The target is an anti-sigma factor antagonist from Adhaeribacter: MKIETEKLENISIVKLYGELDASNAVKVDQTLSLLISEKPSQIWIDGTQINYISSAGLGVFLSHLQTLAEEKIELLFFGLNTKIKHVFAILGLDTLIPIVHSREEAETYIAIQPNADLQEEPRKEA

The starting nanobody, numbered sequentially along its chain, is: QVQLQESGGGLVQAGGSLRLSCAASGRTSSIQIMGWFRKAPGKEREFVAAIRWMYDKIYYADSVKGRFAFSRDNAKNTVYLQMNSLKPEDTAVYYCVANLKNYLFITVEEIYTYWGQGTQVTVSS

All structures and binding changes here are computational predictions, not experimental observations.

The nanobody's CDR2 residue Y55 lies against target L68, A69 and K72 to E74 and hydrogen-bonds to K72 and L75, while its CDR3 residue L104 sits on target L76, P98, V100 and Y109. Is Y55K + L104Y predicted to bind more strongly than the parent sequence, the best design so far? No, far more weakly, with no reliable pose. Lysine probably cannot replace the ring's broad contact, though either mutation could be responsible.

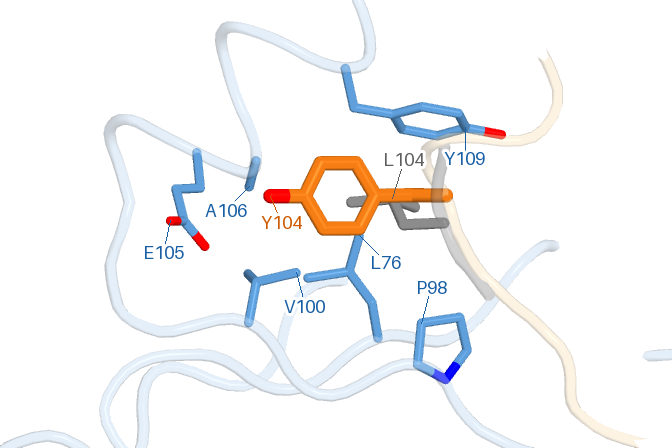
L104Y overlaid on the parent's pose near target L76, P98, V100 and Y109, with the old side chain gray, the new one orange and target residues blue. These views use one predicted model apiece and draw its polar contacts as dashes; the text counts only contacts that most of the models share.

In CDR2, D56 forms a salt bridge and a backbone hydrogen bond with target K72, and Y59 hydrogen-bonds to target E74 and touches Q113 and P114. In which direction does D56A + Y59W push predicted binding? Steeply downward, and the pose becomes uncertain. Losing both the acid and the hydroxyl may weaken the hold on target K72 and E74.

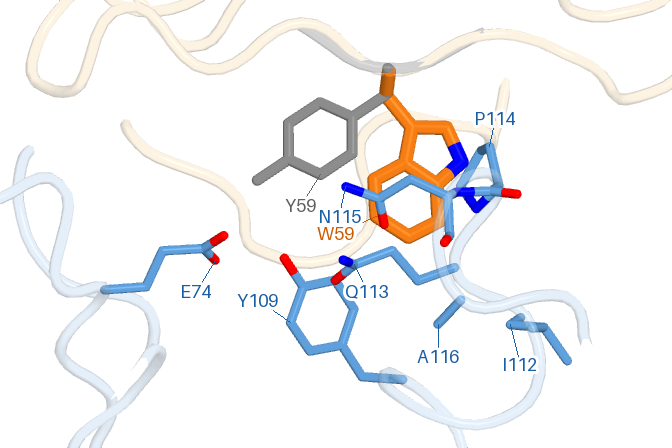
Y59W overlaid on the parent's pose near target E74, Q113 and P114.

Binder Y59 still pairs with target E74, and L104 covers the hydrophobic patch around target L76. Should Y59L + L104V be expected to gain binding? No, it loses heavily and yields no trustworthy complex. Leucine cannot hydrogen-bond to E74, and valine may be too short for the patch.

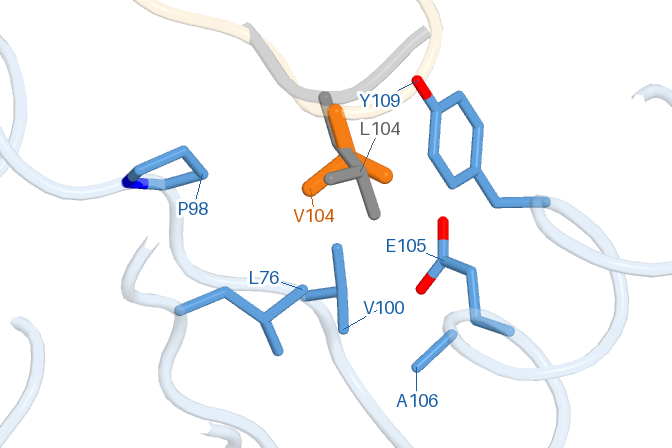
L104V beside target L76, P98, V100 and Y109.

V108, in CDR3, has no lasting contact with the target. Could V108R boost the modelled affinity? Yes, it likely does, and it joins the parent sequence. The arginine only grazes target I112, which does little to explain the gain.

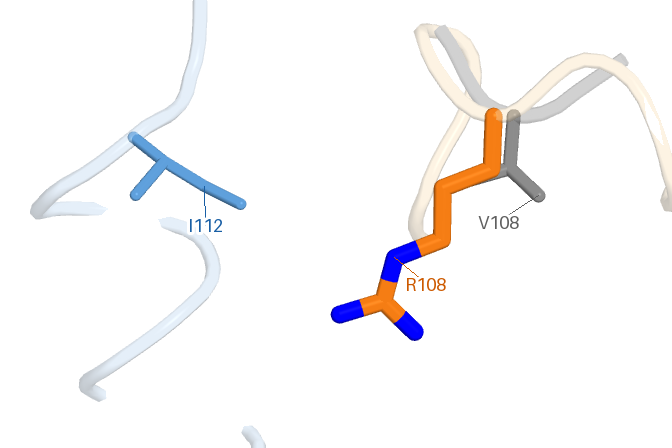
V108R beside target I112.

Q32, in CDR1, brushes target T95 and L96, while binder D56 pairs with target K72. Is Q32R + D56V predicted to be a stronger binder than the parent sequence? No, much weaker, with no dependable pose. The lost salt bridge is a plausible cause, although neither trial that removes D56 does so alone.

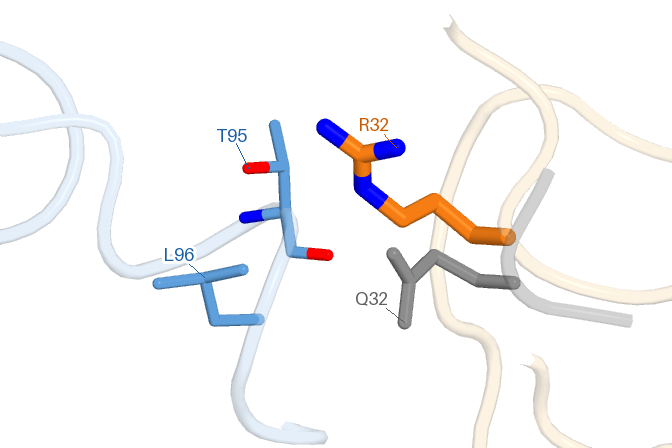
Q32R beside target T95 and L96.

T107, in CDR3, rests against P114 in the target's C-terminal tail. Which way does T107E move predicted binding? Sharply downward, leaving the pose unresolved. A longer, charged side chain probably fits poorly against the proline, and the acidic tail may repel it.

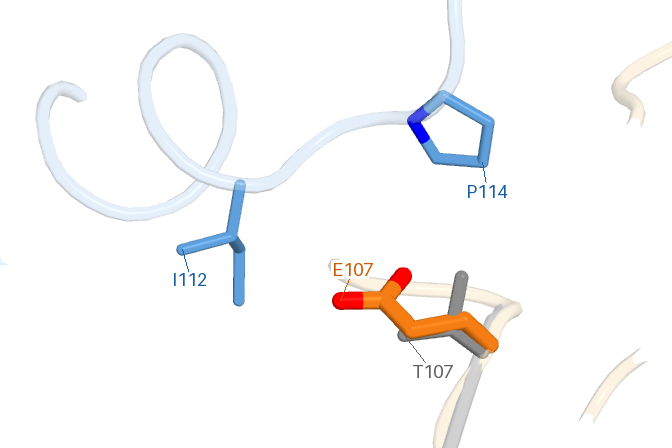
T107E overlaid on the parent's pose near target I112 and P114.

I51, in CDR2, makes no consistent target contact. Should I51L count as a predicted gain in binding? No, it is about neutral, and the parent sequence stands. Leucine also stays clear of the target, so this conservative swap probably leaves the interface undisturbed.

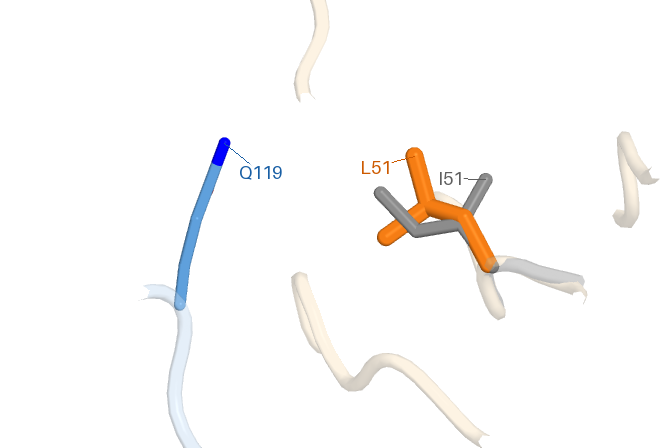
I51L shown with target Q119.

R52, in CDR2, forms a salt bridge with target E74 and a hydrogen bond with Y109, and binder L104 occupies the hydrophobic patch. Could R52M + L104F raise the computed affinity? No, it likely lowers it greatly, and no convincing pose emerges. Phenylalanine preserves hydrophobic character, so suspicion falls on methionine, which cannot pair with E74's charge.

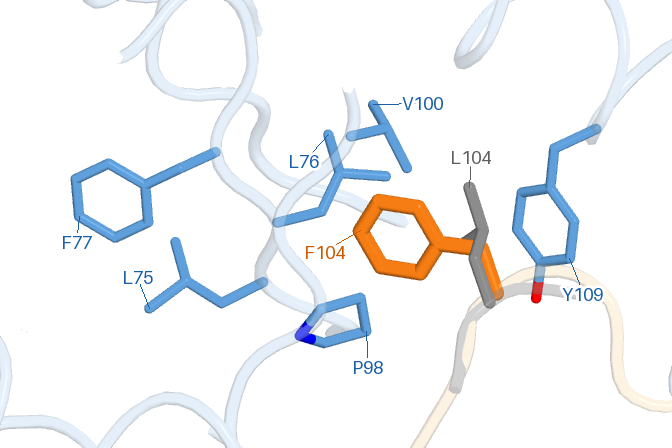
L104F overlaid on the parent's pose near target L76, P98, V100 and Y109.

Binder R52 holds target E74 and Y109, whereas L100, in CDR3, only skims target T95. Is R52I + L100V expected to bind more strongly than the parent sequence? No, far more weakly, without a credible pose. Removing the positive charge at binder position 52 is again the likelier cause, though the valine may contribute.

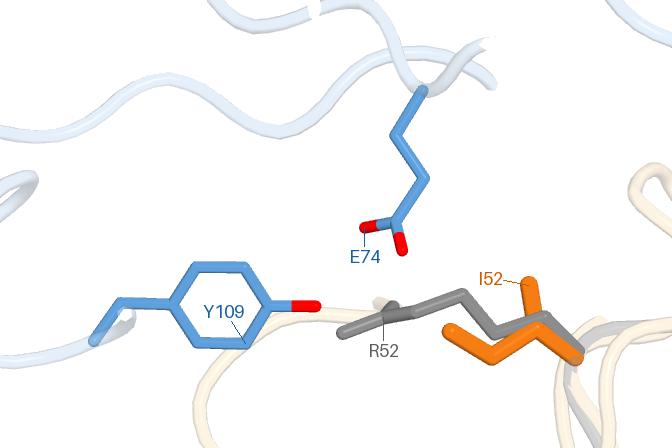
R52I overlaid on the parent's pose near target E74 and Y109.

Binder Q32 and L100 both lightly touch target T95, and Q32 also reaches L96. In which direction does Q32D + L100F push modelled binding? Far downward, with no settled pose. Such faint contacts do not explain so large a loss.

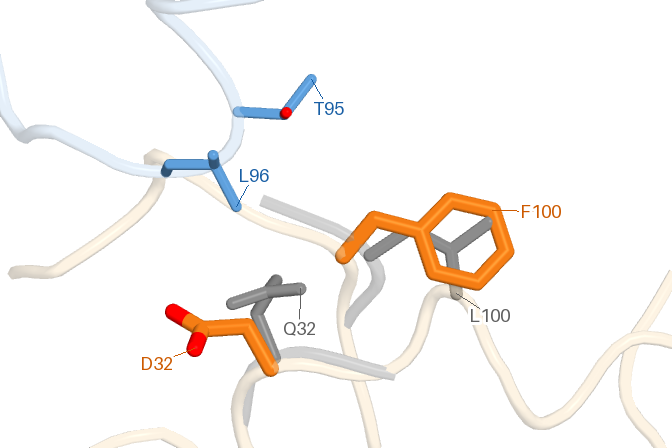
Q32D + L100F overlaid on the parent's pose near target T95 and L96.

N102, in CDR3, hydrogen-bonds to the backbone of target T95 and L96 and lies against L96 and P98, with binder Q32 at the edge of the same site. Should Q32F + N102Y be expected to gain binding? No, it loses a great deal, and its placement is uncertain. Two added rings may crowd a spot where the backbones approach closely.

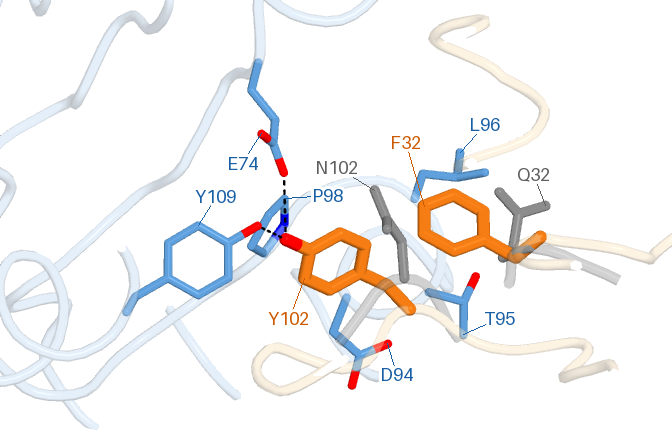
Q32F + N102Y beside target T95, L96 and P98.

Binder Y59 bonds to target E74 and touches Q113, P114 and A116, while L104 lies on the patch around target L76. Could Y59K + L104G boost predicted affinity? No, it likely falls steeply, and no reliable complex forms. Glycine leaves the patch uncovered, and lysine may be a poor substitute for a ring against the tail.

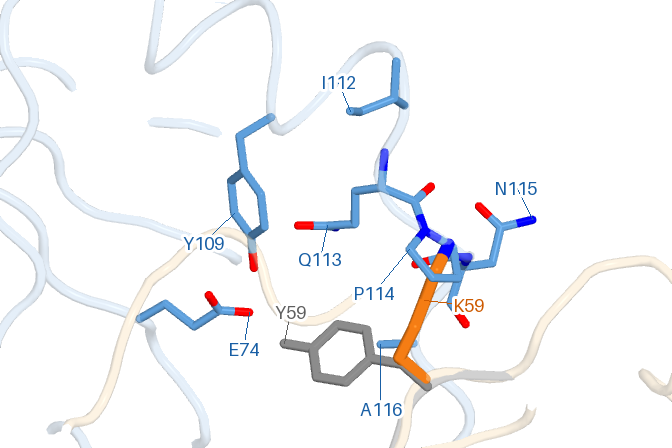
Y59K overlaid on the parent's pose near target E74, Q113, P114 and A116.

Binder R52 engages target E74 and Y109, and L104 contacts target L76, P98, V100 and Y109. Is R52K + L104F predicted to be a stronger binder than the parent sequence? Yes, stronger, and both mutations are carried forward. K52 keeps the E74 salt bridge but not the Y109 bond. F104 gives up target P98 and adds A106 and I110, and the backbones of binder I106 and T107 now hydrogen-bond to target Y109. Binder F105 shifts from target T108 and I112 to V100, and Y59 leaves target P114.

The ring may fill the patch better, but neither mutation is tested alone. This variant differs from R52M + L104F only at position 52, which suggests that the positive charge there matters.

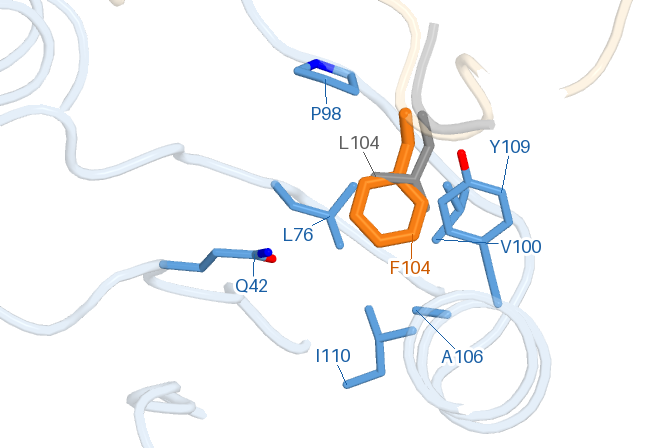
L104F beside target L76, V100, A106, Y109 and I110.

Binder Q32 still just reaches target T95 and L96. Which way does Q32N move computed binding? Downward. Asparagine keeps the same faint contacts, while binder T107 loses a hydrogen bond to target Y109 and framework Y60 picks up target Q119. The cost may be indirect, since the local contacts do not account for it.

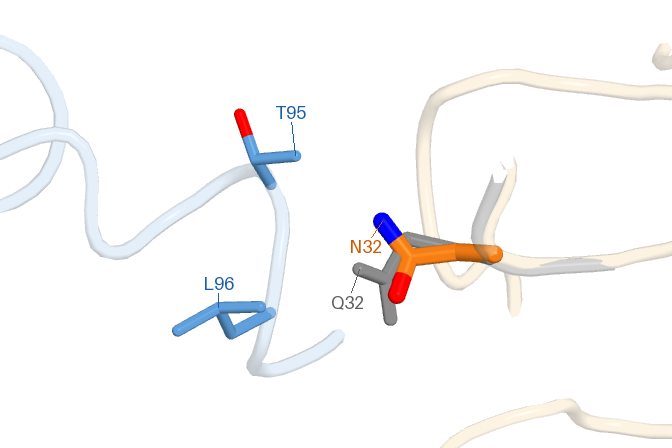
Q32N beside target T95 and L96.

Binder N102 bonds to the backbone of target T95 and L96 and touches P98, which its CDR3 neighbor Y103 grazes. Should N102A + Y103G count as a predicted gain in binding? Yes, it gains, and becomes the parent sequence. A102 loses the L96 hydrogen bond but keeps the backbone bond to T95 and the packing on L96 and P98, and G103 still grazes P98. Binder F104 now reaches target W44, Y59 meets target N115, and I58 leaves target Q119. Smaller residues may let the loop settle closer, though the credit cannot be divided between them.

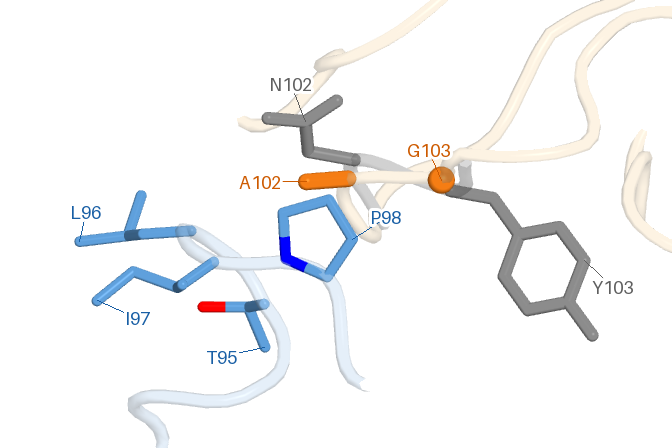
N102A + Y103G beside target T95, L96 and P98.

Binder Y59 now hydrogen-bonds to target E74 and lies against N115 and A116. Could Y59I improve the modelled affinity? No, it likely reduces it. Isoleucine retains only A116, binder I58 loses its backbone bond to target D117, and F104 slips off target W44. This single mutation suggests that tyrosine helps by linking E74 to the tail.

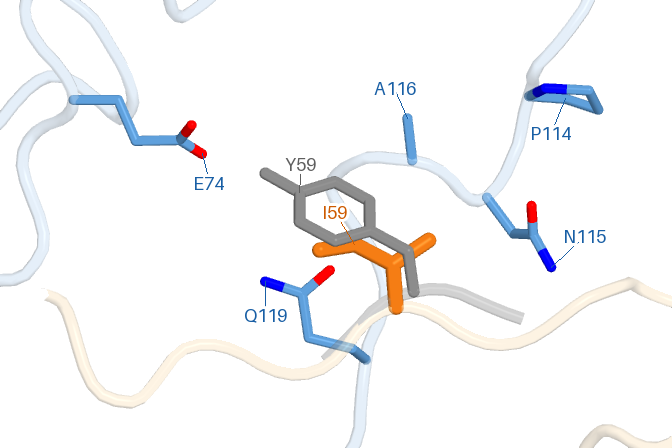
Y59I beside target E74, N115 and A116.

In CDR2, I58 makes a backbone hydrogen bond with target D117, and Y59 spans target E74, N115 and A116. Is I58Y + Y59G expected to bind more strongly than the parent sequence? No, more weakly. Y58 bonds farther along the tail, to target Q119 and E121, while G59 merely brushes D117 to Q119. The new contacts apparently do not make up for the lost ring and its bond to E74.

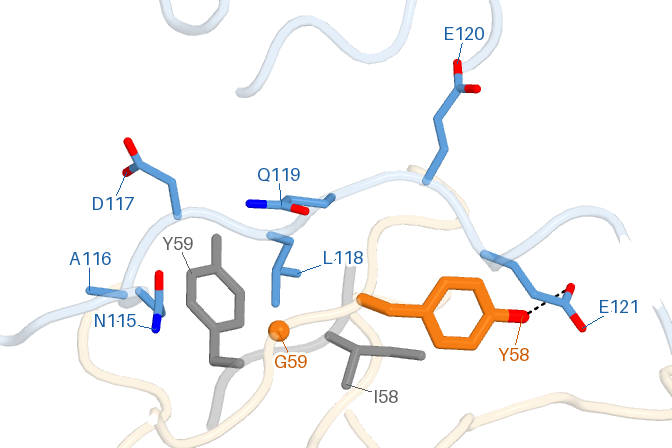
I58Y + Y59G beside target N115, A116, D117, Q119 and E121.

The best design overall carries R52K + N102A + Y103G + L104F + V108R. It has a confidently modelled interface and is predicted to bind far better than the starting nanobody. Its sequence is: QVQLQESGGGLVQAGGSLRLSCAASGRTSSIQIMGWFRKAPGKEREFVAAIKWMYDKIYYADSVKGRFAFSRDNAKNTVYLQMNSLKPEDTAVYYCVANLKAGFFITREEIYTYWGQGTQVTVSS

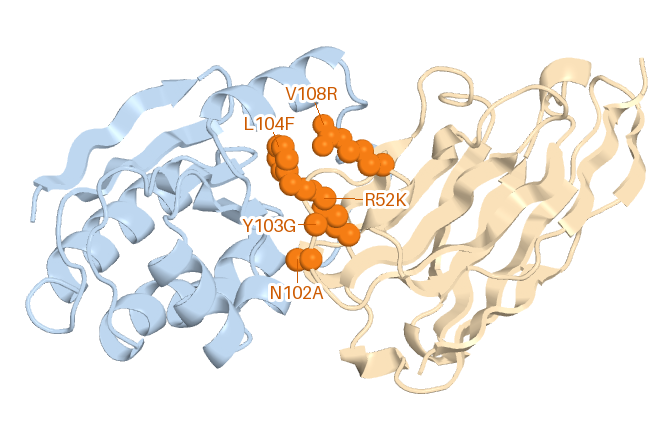
The whole final complex, with the target pale blue, the binder pale orange and side chains that differ from the start as orange spheres.

Against this target, the predictions favor a CDR2 that matches the charges of target K72 and E74. Binder K52 and K57 form salt bridges with E74, Y59 hydrogen-bonds to it, and D56 pairs with K72. Binder Y55 spreads its ring over target L68, A69 and I73, although it and D56 are only ever changed alongside other residues.

In CDR3, the predictions favor phenylalanine at 104 for the hydrophobic patch of target W44, L76, V100, A106, Y109 and I110, with small residues at 102 and 103 beside target P98. Binder K101 pairs with target D94, F105 to T107 hold target Y109, and arginine at 108 helps for unclear reasons.

The models argue against uncharged residues at binder position 52, glutamate at 107, and replacing Y59 or even the lightly engaged Q32. With less certainty, since these come only from paired mutations, they also disfavor a bulky residue at 102 and a small one at 104.